User: The target is a (2Fe-2S)-binding protein from Alicyclobacillus.

Target sequence: MSWTKVASLSEVPVGAMKQVTIDDLDIAIYHTDQGFYATSDVCTHASAFLTDGKLVGCIVECPKHGGKFNVTNGEPTAFPCVIPVETFPIEMRNDEIWVEA

Starting nanobody, numbered sequentially along the chain: QVQLQESGGGLVQPGGSLRLSCAASGFTFSHYYLNWVRQAPGEGREWVSSIRLLNGTTYYADSVKGRFTIARDNVKNTLYLLMDSLKSDDTAVYYCARSNPGAFYDLLFFRSWGQGTQVTVSS

A model of the two together, with the target as the first chain:
């Protein structure tokens, strides 16, 4: 596993999320009021990307079937999602966003 | 570059056994799943089995559960599929594939594939 620069801070303002891809891993990065978080972008319940859904605070809602996850720890917070999404270490280095995958 | 190369296919009689291998290279150990997927003549691709590289958790399609075993050799960086009690329905090209995490067997998320190895089960 290694650290990769995936975006600049200006690309992901507070409240936004962005899909980034590292060697075929589709990763969602989230800029919340509590900081940056990263999870797999692949919803564990449905064939969907979380970044196509909605982010409210630290809760992301899958665009299919209304499943929700806490982005800080990957845990599902609303049925029908029962399997957590994987999380990734993420750091802001100056104006750069870096993910370890 | 990611390279996945299957081997070990062949002709076997019903009730027989076969072990497939997939040599994996060109990527570091990470959050990926490695998978076996098969395609019978004239059919779509069917997910068979997966293993989560981070912790070794395994998953099986109902059609093969109890008959097939997926395993990984970390020293040789090789994925295996041990197939027992083979039936004619198991005749297919078997592919090794690397996918995104999430234990989700939707082939949309299977981005790197081997060339396949033919398994033929017939008397």
């Amino acid at each position: 596993m290694s650290w990769t620069k995936v975006a600049s801070l200006s690309e992901v303002p507070v409240g936004a999320m962005k899909q980034v891809t590292i060697d075929d891993l589709d990763i969602a990065i989230y800029h919340t009021d509590q900081g940056f978080y990263a999870t797999s972008d692949v919803c564990t319940h449905a064939s969907a990307f979380l970044t196509d859904g909605k982010l409210v605070g630290c809760i992301v809602e899958c665009p299919k079937h209304g499943g929700k996850f806490n982005v800080t720890n990957g845990e599902p917070t609303a049925f029908p999602c029962v399997i957590p999404v994987e999380t990734f270490p993420i750091e802001m280095r100056n104006d750069e966003i870096w993910v370890e995958a | 570059q990611v390279q996945l190369q299957e081997s070990g296919g062949g002709l076997v009689q019903p009730g027989g056994s076969l072990r497939l291998s997939c040599a994996a290279s060109g990527f570091t150990f990470s959050h990926y799943y490695l998978n076996w997927v098969r395609q019978a003549p004239g059919e779509g691709r069917e997910w068979v089995s997966s293993i989560r590289l981070l912790n070794g958790t395994t998953y099986y399609a109902d059609s093969v559960k109890g008959r097939f075993t997926i395993a990984r050799d970390n020293v040789k960086n090789t994925l295996y599929l041990l197939m027992d009690s083979l039936k004619s329905d198991d005749t297919a090209v078997y592919y090794c594939a690397r996918s995104n995490p999430g234990a989700f067997y939707d082939l949309l998320f299977f981005r790197s594939w081997g060339q396949g190895t033919q398994v033929t089960v017939s008397s």

Reply: All structures and binding changes here are computed predictions, with no measurement to confirm them.

User: The first trial is Y32G in CDR1. The tyrosine hydrogen-bonds to the side chain and backbone of target D23 and rests against target L25. What happens?

Reply: It is predicted to bind worse, and no reliable bound structure emerges. Glycine probably cannot replace the ring's packing or its polar contacts. The starting design remains the current lead.

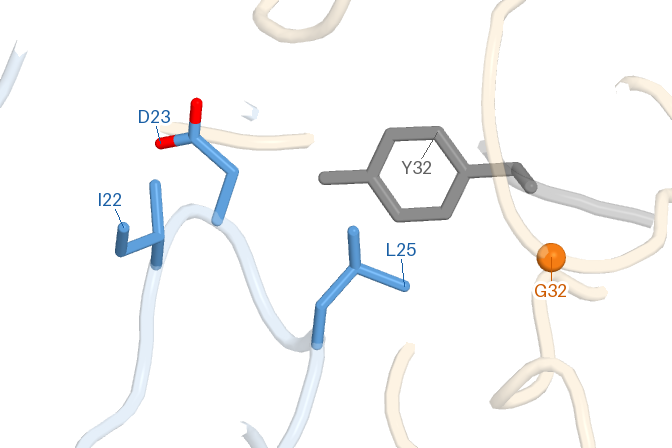
Y32G beside target I22, D23 and L25, with the old side chain gray, the new residue orange and target residues blue. Here and below, any dashes link polar atoms that lie close in one sampled model; the text counts only contacts that most of the models share.

User: What about H31R/N100V? H31 hydrogen-bonds to target E86 and touches F88, while N100 in CDR3 bonds to the target backbone at D24 and D26 and contacts L25 and V42.

Reply: The pair brings a large predicted loss, and its placement is uncertain. Valine cannot form side-chain hydrogen bonds and arginine may fit poorly, so either swap could be responsible.

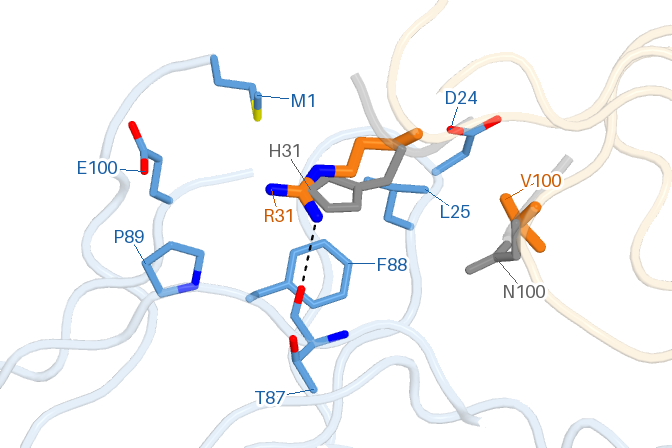
H31R/N100V near target M1, D24, L25 and F88.

User: Y32L/D106Q changes the tyrosine at target D23 and L25, plus a CDR3 aspartate that touches and hydrogen-bonds to target S47. How does it fare?

Reply: Predicted binding is much worse, with no dependable complex to inspect. Leucine lacks tyrosine's ring and hydroxyl, and glutamine removes a charge while adding length, but their effects cannot be separated.

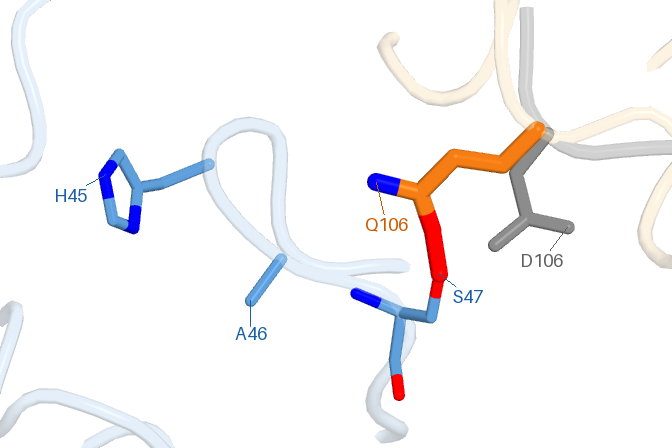
D106Q beside target H45, A46 and S47.

User: And R52S/F109V? R52 in CDR2 forms a salt bridge with target E86, and F109 in CDR3 lies against target V42, S47 and F49.

Reply: This is a large predicted loss, and the binding geometry is unresolved. Serine cannot keep the salt bridge, and valine covers less surface than phenylalanine. Either or both may matter.

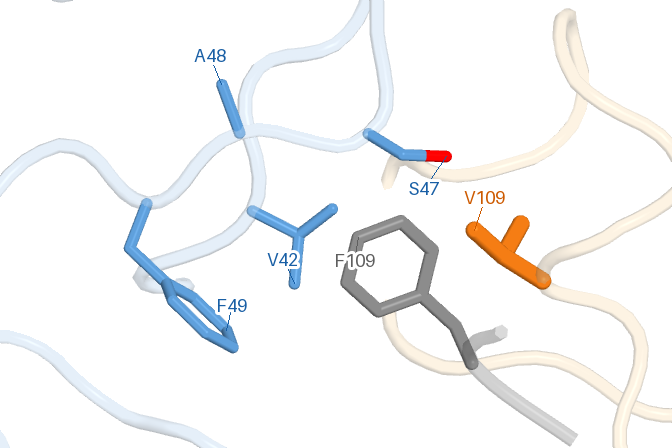
F109V with target V42, S47, A48 and F49.

User: G102 in CDR3 only grazes target T44. What does G102T do?

Reply: It is predicted to bind far worse, without a credible docked arrangement. So faint a contact does not explain that. Perhaps the loop needs glycine's backbone freedom or has no room for a branched side chain.

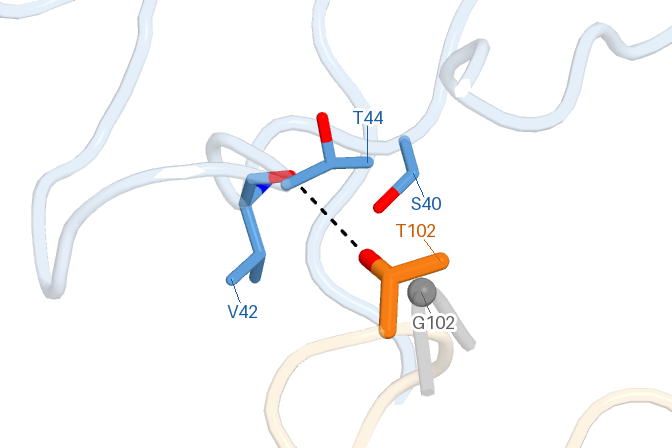
G102T near target S40, V42 and T44.

User: Y32G/R111K removes the ring beside target D23 and L25 and changes a CDR3 arginine that touches target D24 and salt-bridges D26. What is the result?

Reply: A large predicted loss, with no clear placement. The drop exceeds that of Y32G alone, suggesting that lysine substitutes poorly for arginine in this setting despite keeping the charge.

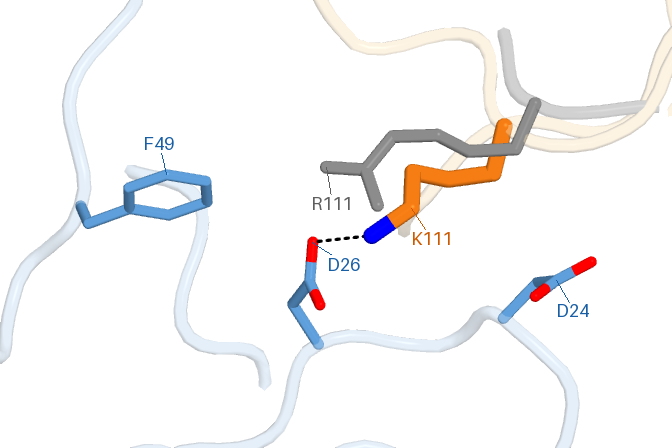
R111K beside target D24, D26 and F49.

User: How about H31Y, replacing the histidine that bonds to target E86 and touches F88?

Reply: This gives a predicted gain and becomes the current lead. Y31 gives up the hydrogen bond but packs against target M1, E86, F88 and A101. Elsewhere, binder R98 loses its bond to the target D23 backbone, and binder F109 leaves target S47. The larger ring's coverage apparently outweighs those costs.

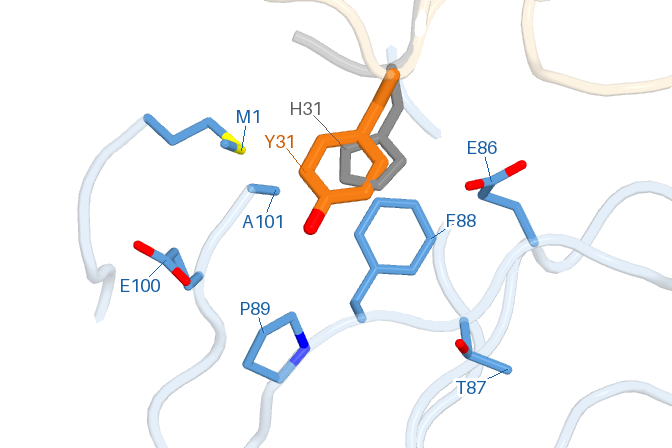
H31Y among target M1, E86, F88 and A101.

User: Next comes F29S/N100Q. F29 in CDR1 has no consistent target contact, and N100 bonds to the target backbone at D24 and D26, beside L25 and V42.

Reply: The pair is predicted to bind better, so both swaps join Y31 in the current lead. Q100 hydrogen-bonds to the backbone and side chain of target D26 and still contacts L25 and V42. S29 just brushes target M1, L25 and A101. Glutamine's longer reach may help, though neither swap can be credited alone.

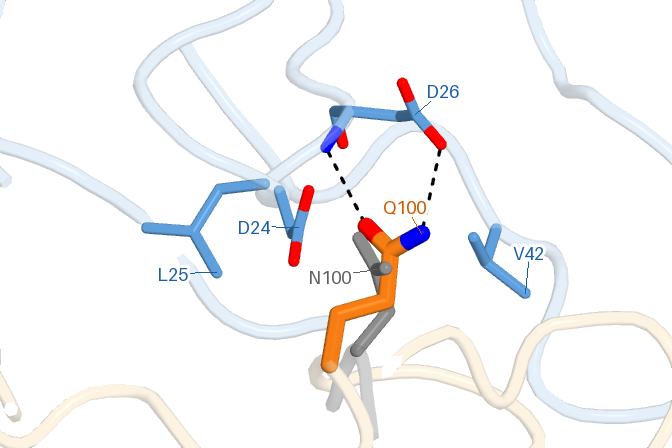
N100Q with target D24, L25, D26 and V42.

User: What of Y31W/L54H? Y31 sits against target M1, E86, F88 and A101, and L54 in CDR2 skims target M1 and E86.

Reply: Predicted binding falls sharply, and no trustworthy complex results. Tryptophan may be too bulky for the site, but the more polar histidine could also contribute.

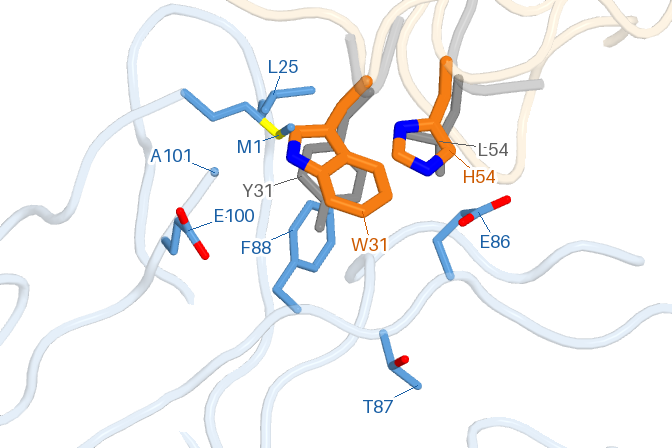
Y31W/L54H near target M1, E86, F88 and A101.

User: And Y31L alone, changing the ring at that same target patch?

Reply: That is also a large predicted loss, with the binder's position unsettled. Hydrophobicity alone seems insufficient, since branched leucine probably cannot cover the surface as a flat ring does.

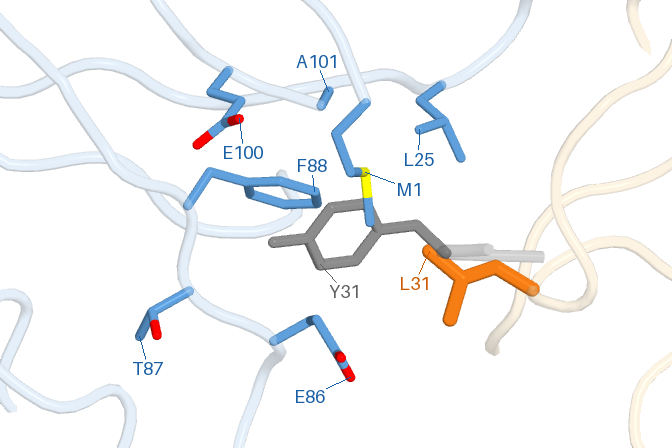
Y31L among target M1, E86, F88 and A101.

User: Y105 in CDR3 lightly touches target T44 and H45. What follows from Y105L?

Reply: Predicted binding is essentially unchanged, and the current lead keeps its tyrosine. Leucine makes no lasting target contact, which suggests the ring contributes little at this stage.

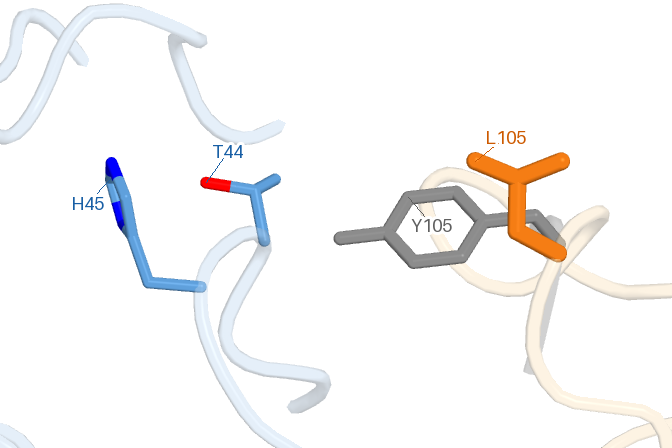
Y105L beside target T44 and H45.

User: In R98M/D106S, the CDR3 arginine being replaced salt-bridges target D23 and D24, and the aspartate hydrogen-bonds to target S47. How does it compare?

Reply: It is predicted to bind worse. S106 keeps the bond to target S47, but M98 has no stable contact, and binder Y32 loses its bond to target D23. Removing a positive charge beside this acidic loop is the likelier cause, although the trial does not isolate it.

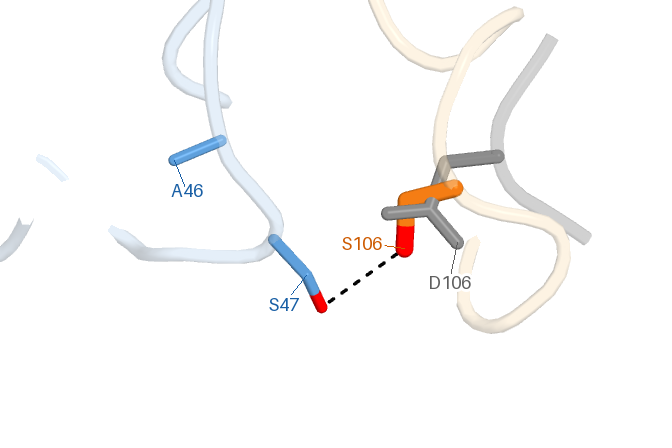
D106S near target A46 and S47.

User: A103 in CDR3 makes only glancing contact with target V42, C43 and T44. What about A103L?

Reply: A large predicted gain puts it into the current lead. Leucine settles against target T44, H45 and A46, while binder Y32 and R98 regain hydrogen bonds to the target D23 backbone. The bigger side chain probably fills space that alanine leaves open and may help seat the whole binder.

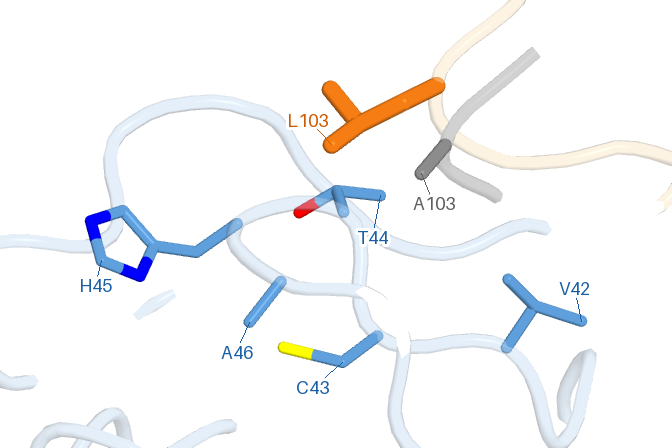
A103L with target V42, C43, T44, H45 and A46.

User: Y32 now packs against target D23 and L25 and bonds to D23's backbone and side chain. What does Y32A do?

Reply: The predicted loss is large. Alanine scarcely reaches target L25, binder Y31 loses contact with that residue, and binder R98 loses its salt bridge to target D24. Binder T28 and S29 pick up backbone hydrogen bonds to target D23, apparently without compensating. The ring seems to support its neighbors' contacts as well as making its own.

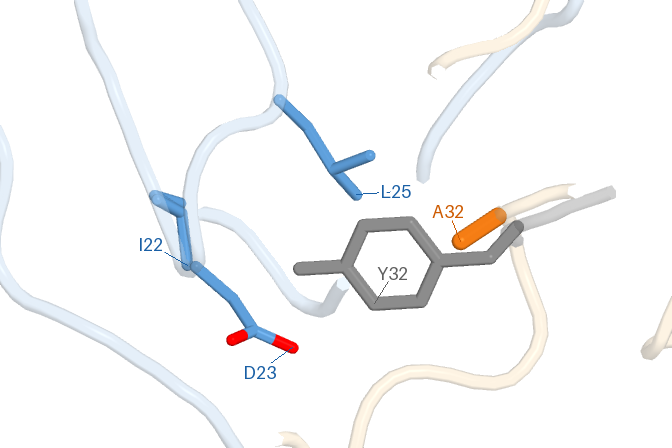
Y32A beside target I22, D23 and L25.

User: What about S29Y, where the serine just brushes target M1, L25 and A101?

Reply: It is predicted to bind much worse. Tyrosine only grazes target M1, and the contacts do not explain the drop. Its bulk might disturb the shape of CDR1.

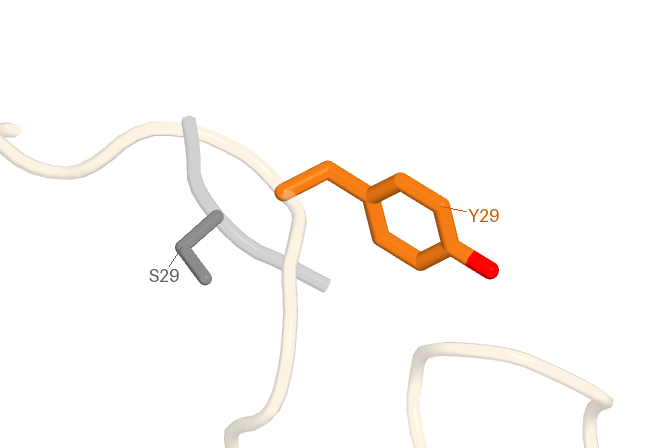
S29Y, with the old binder laid onto the new pose and no target residue close enough to draw.

User: And Y32K/Q100N? Y32 engages target D23 and L25, while Q100 hydrogen-bonds to target D26 and contacts L25 and V42.

Reply: Together they give a large predicted loss and no convincing bound model. Asparagine is compatible with the starting interface, so suspicion falls more on losing the ring, though shortening the glutamine may add to the cost.

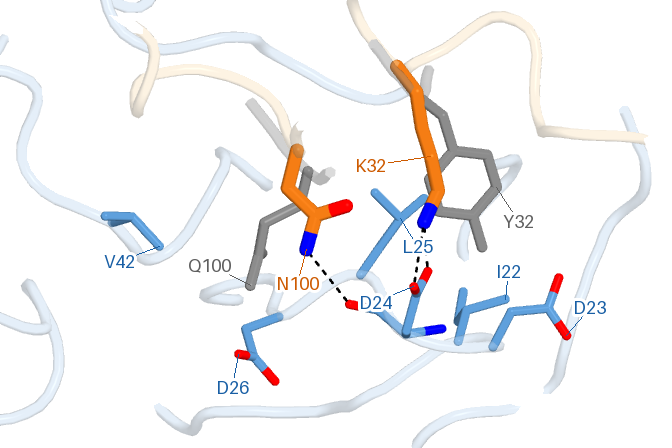
Y32K/Q100N near target D23, D24, L25, D26 and V42.

User: L108Y/R111L lies in CDR3. L108 barely reaches target S47, and R111 touches target D24 and salt-bridges D26. What happens?

Reply: This design is predicted to bind better and becomes the current lead. Y108 rests against target S47, while L111 loses the salt bridge and only skims target D24. Binder Y32 and R98 trade their hydrogen bonds to target D23 for packing against D24, with Y32 also bonding to its backbone. The added ring or this shift could explain the gain; either way, the salt bridge appears dispensable in this combination.

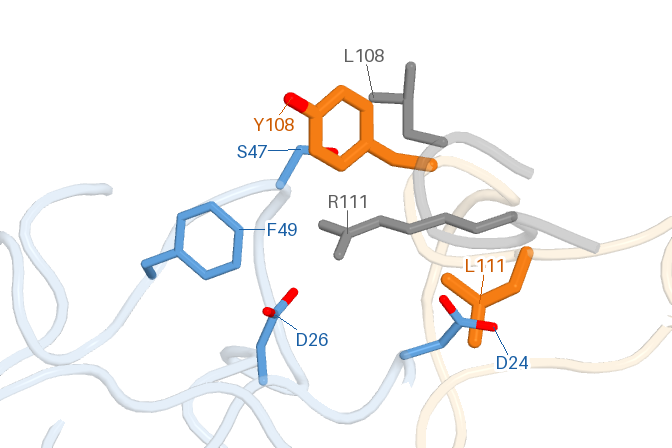
L108Y/R111L with target D24, D26, S47 and F49.

User: Y31 now contacts target M1, L25, E86, F88 and A101. How does Y31H fare?

Reply: The reversal is a predicted loss, so tyrosine stays. Histidine restores the hydrogen bond to target E86 and keeps most of the packing but loses target M1. Binder F104 also leaves target T44, while binder L111 gains contact with target D24. Broad coverage again seems worth more than that bond.

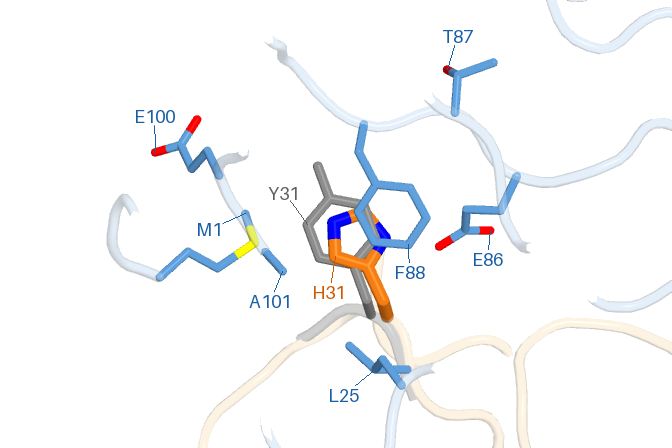
Y31H among target M1, L25, E86, F88 and A101.

User: Which design is best overall?

Reply: The one carrying F29S/H31Y/N100Q/A103L/L108Y/R111L, which is predicted to bind far better than the start.

Its sequence: QVQLQESGGGLVQPGGSLRLSCAASGFTSSYYYLNWVRQAPGEGREWVSSIRLLNGTTYYADSVKGRFTIARDNVKNTLYLLMDSLKSDDTAVYYCARSQPGLFYDLYFFLSWGQGTQVTVSS

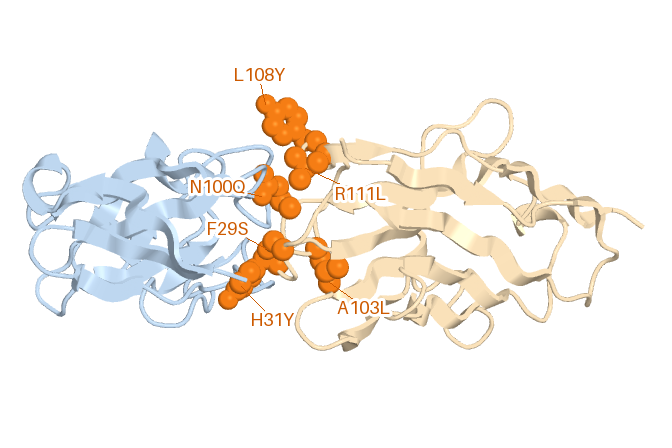
The final complex, with the target pale blue, the binder pale orange and side chains that differ from the start as orange spheres.

User: What does this target want from a binder?

Reply: The predictions favor tyrosines at binder positions 31 and 32, the first covering target M1, L25, E86, F88 and A101, the second lying against target D24 and L25. The best design meets the target's acidic residues with R52 at E86, R98 at D24 and the Q100 amide at D26, although the evidence for these comes from paired swaps.

In CDR3, the predictions favor glycine at 102 and leucine over alanine at 103, which ends up against target I83. Binder F104, Y105, Y108 and F109 spread aromatic surface along the target loop from V42 to F49, where binder D106 hydrogen-bonds to S47.

They argue against removing the ring at binder position 31 or 32, putting threonine at 102 or tyrosine at 29 and, less certainly, giving up R52, R98 or F109. Overall, they favor close hydrophobic and aromatic packing, with charged and polar partners kept for the target's acidic patches.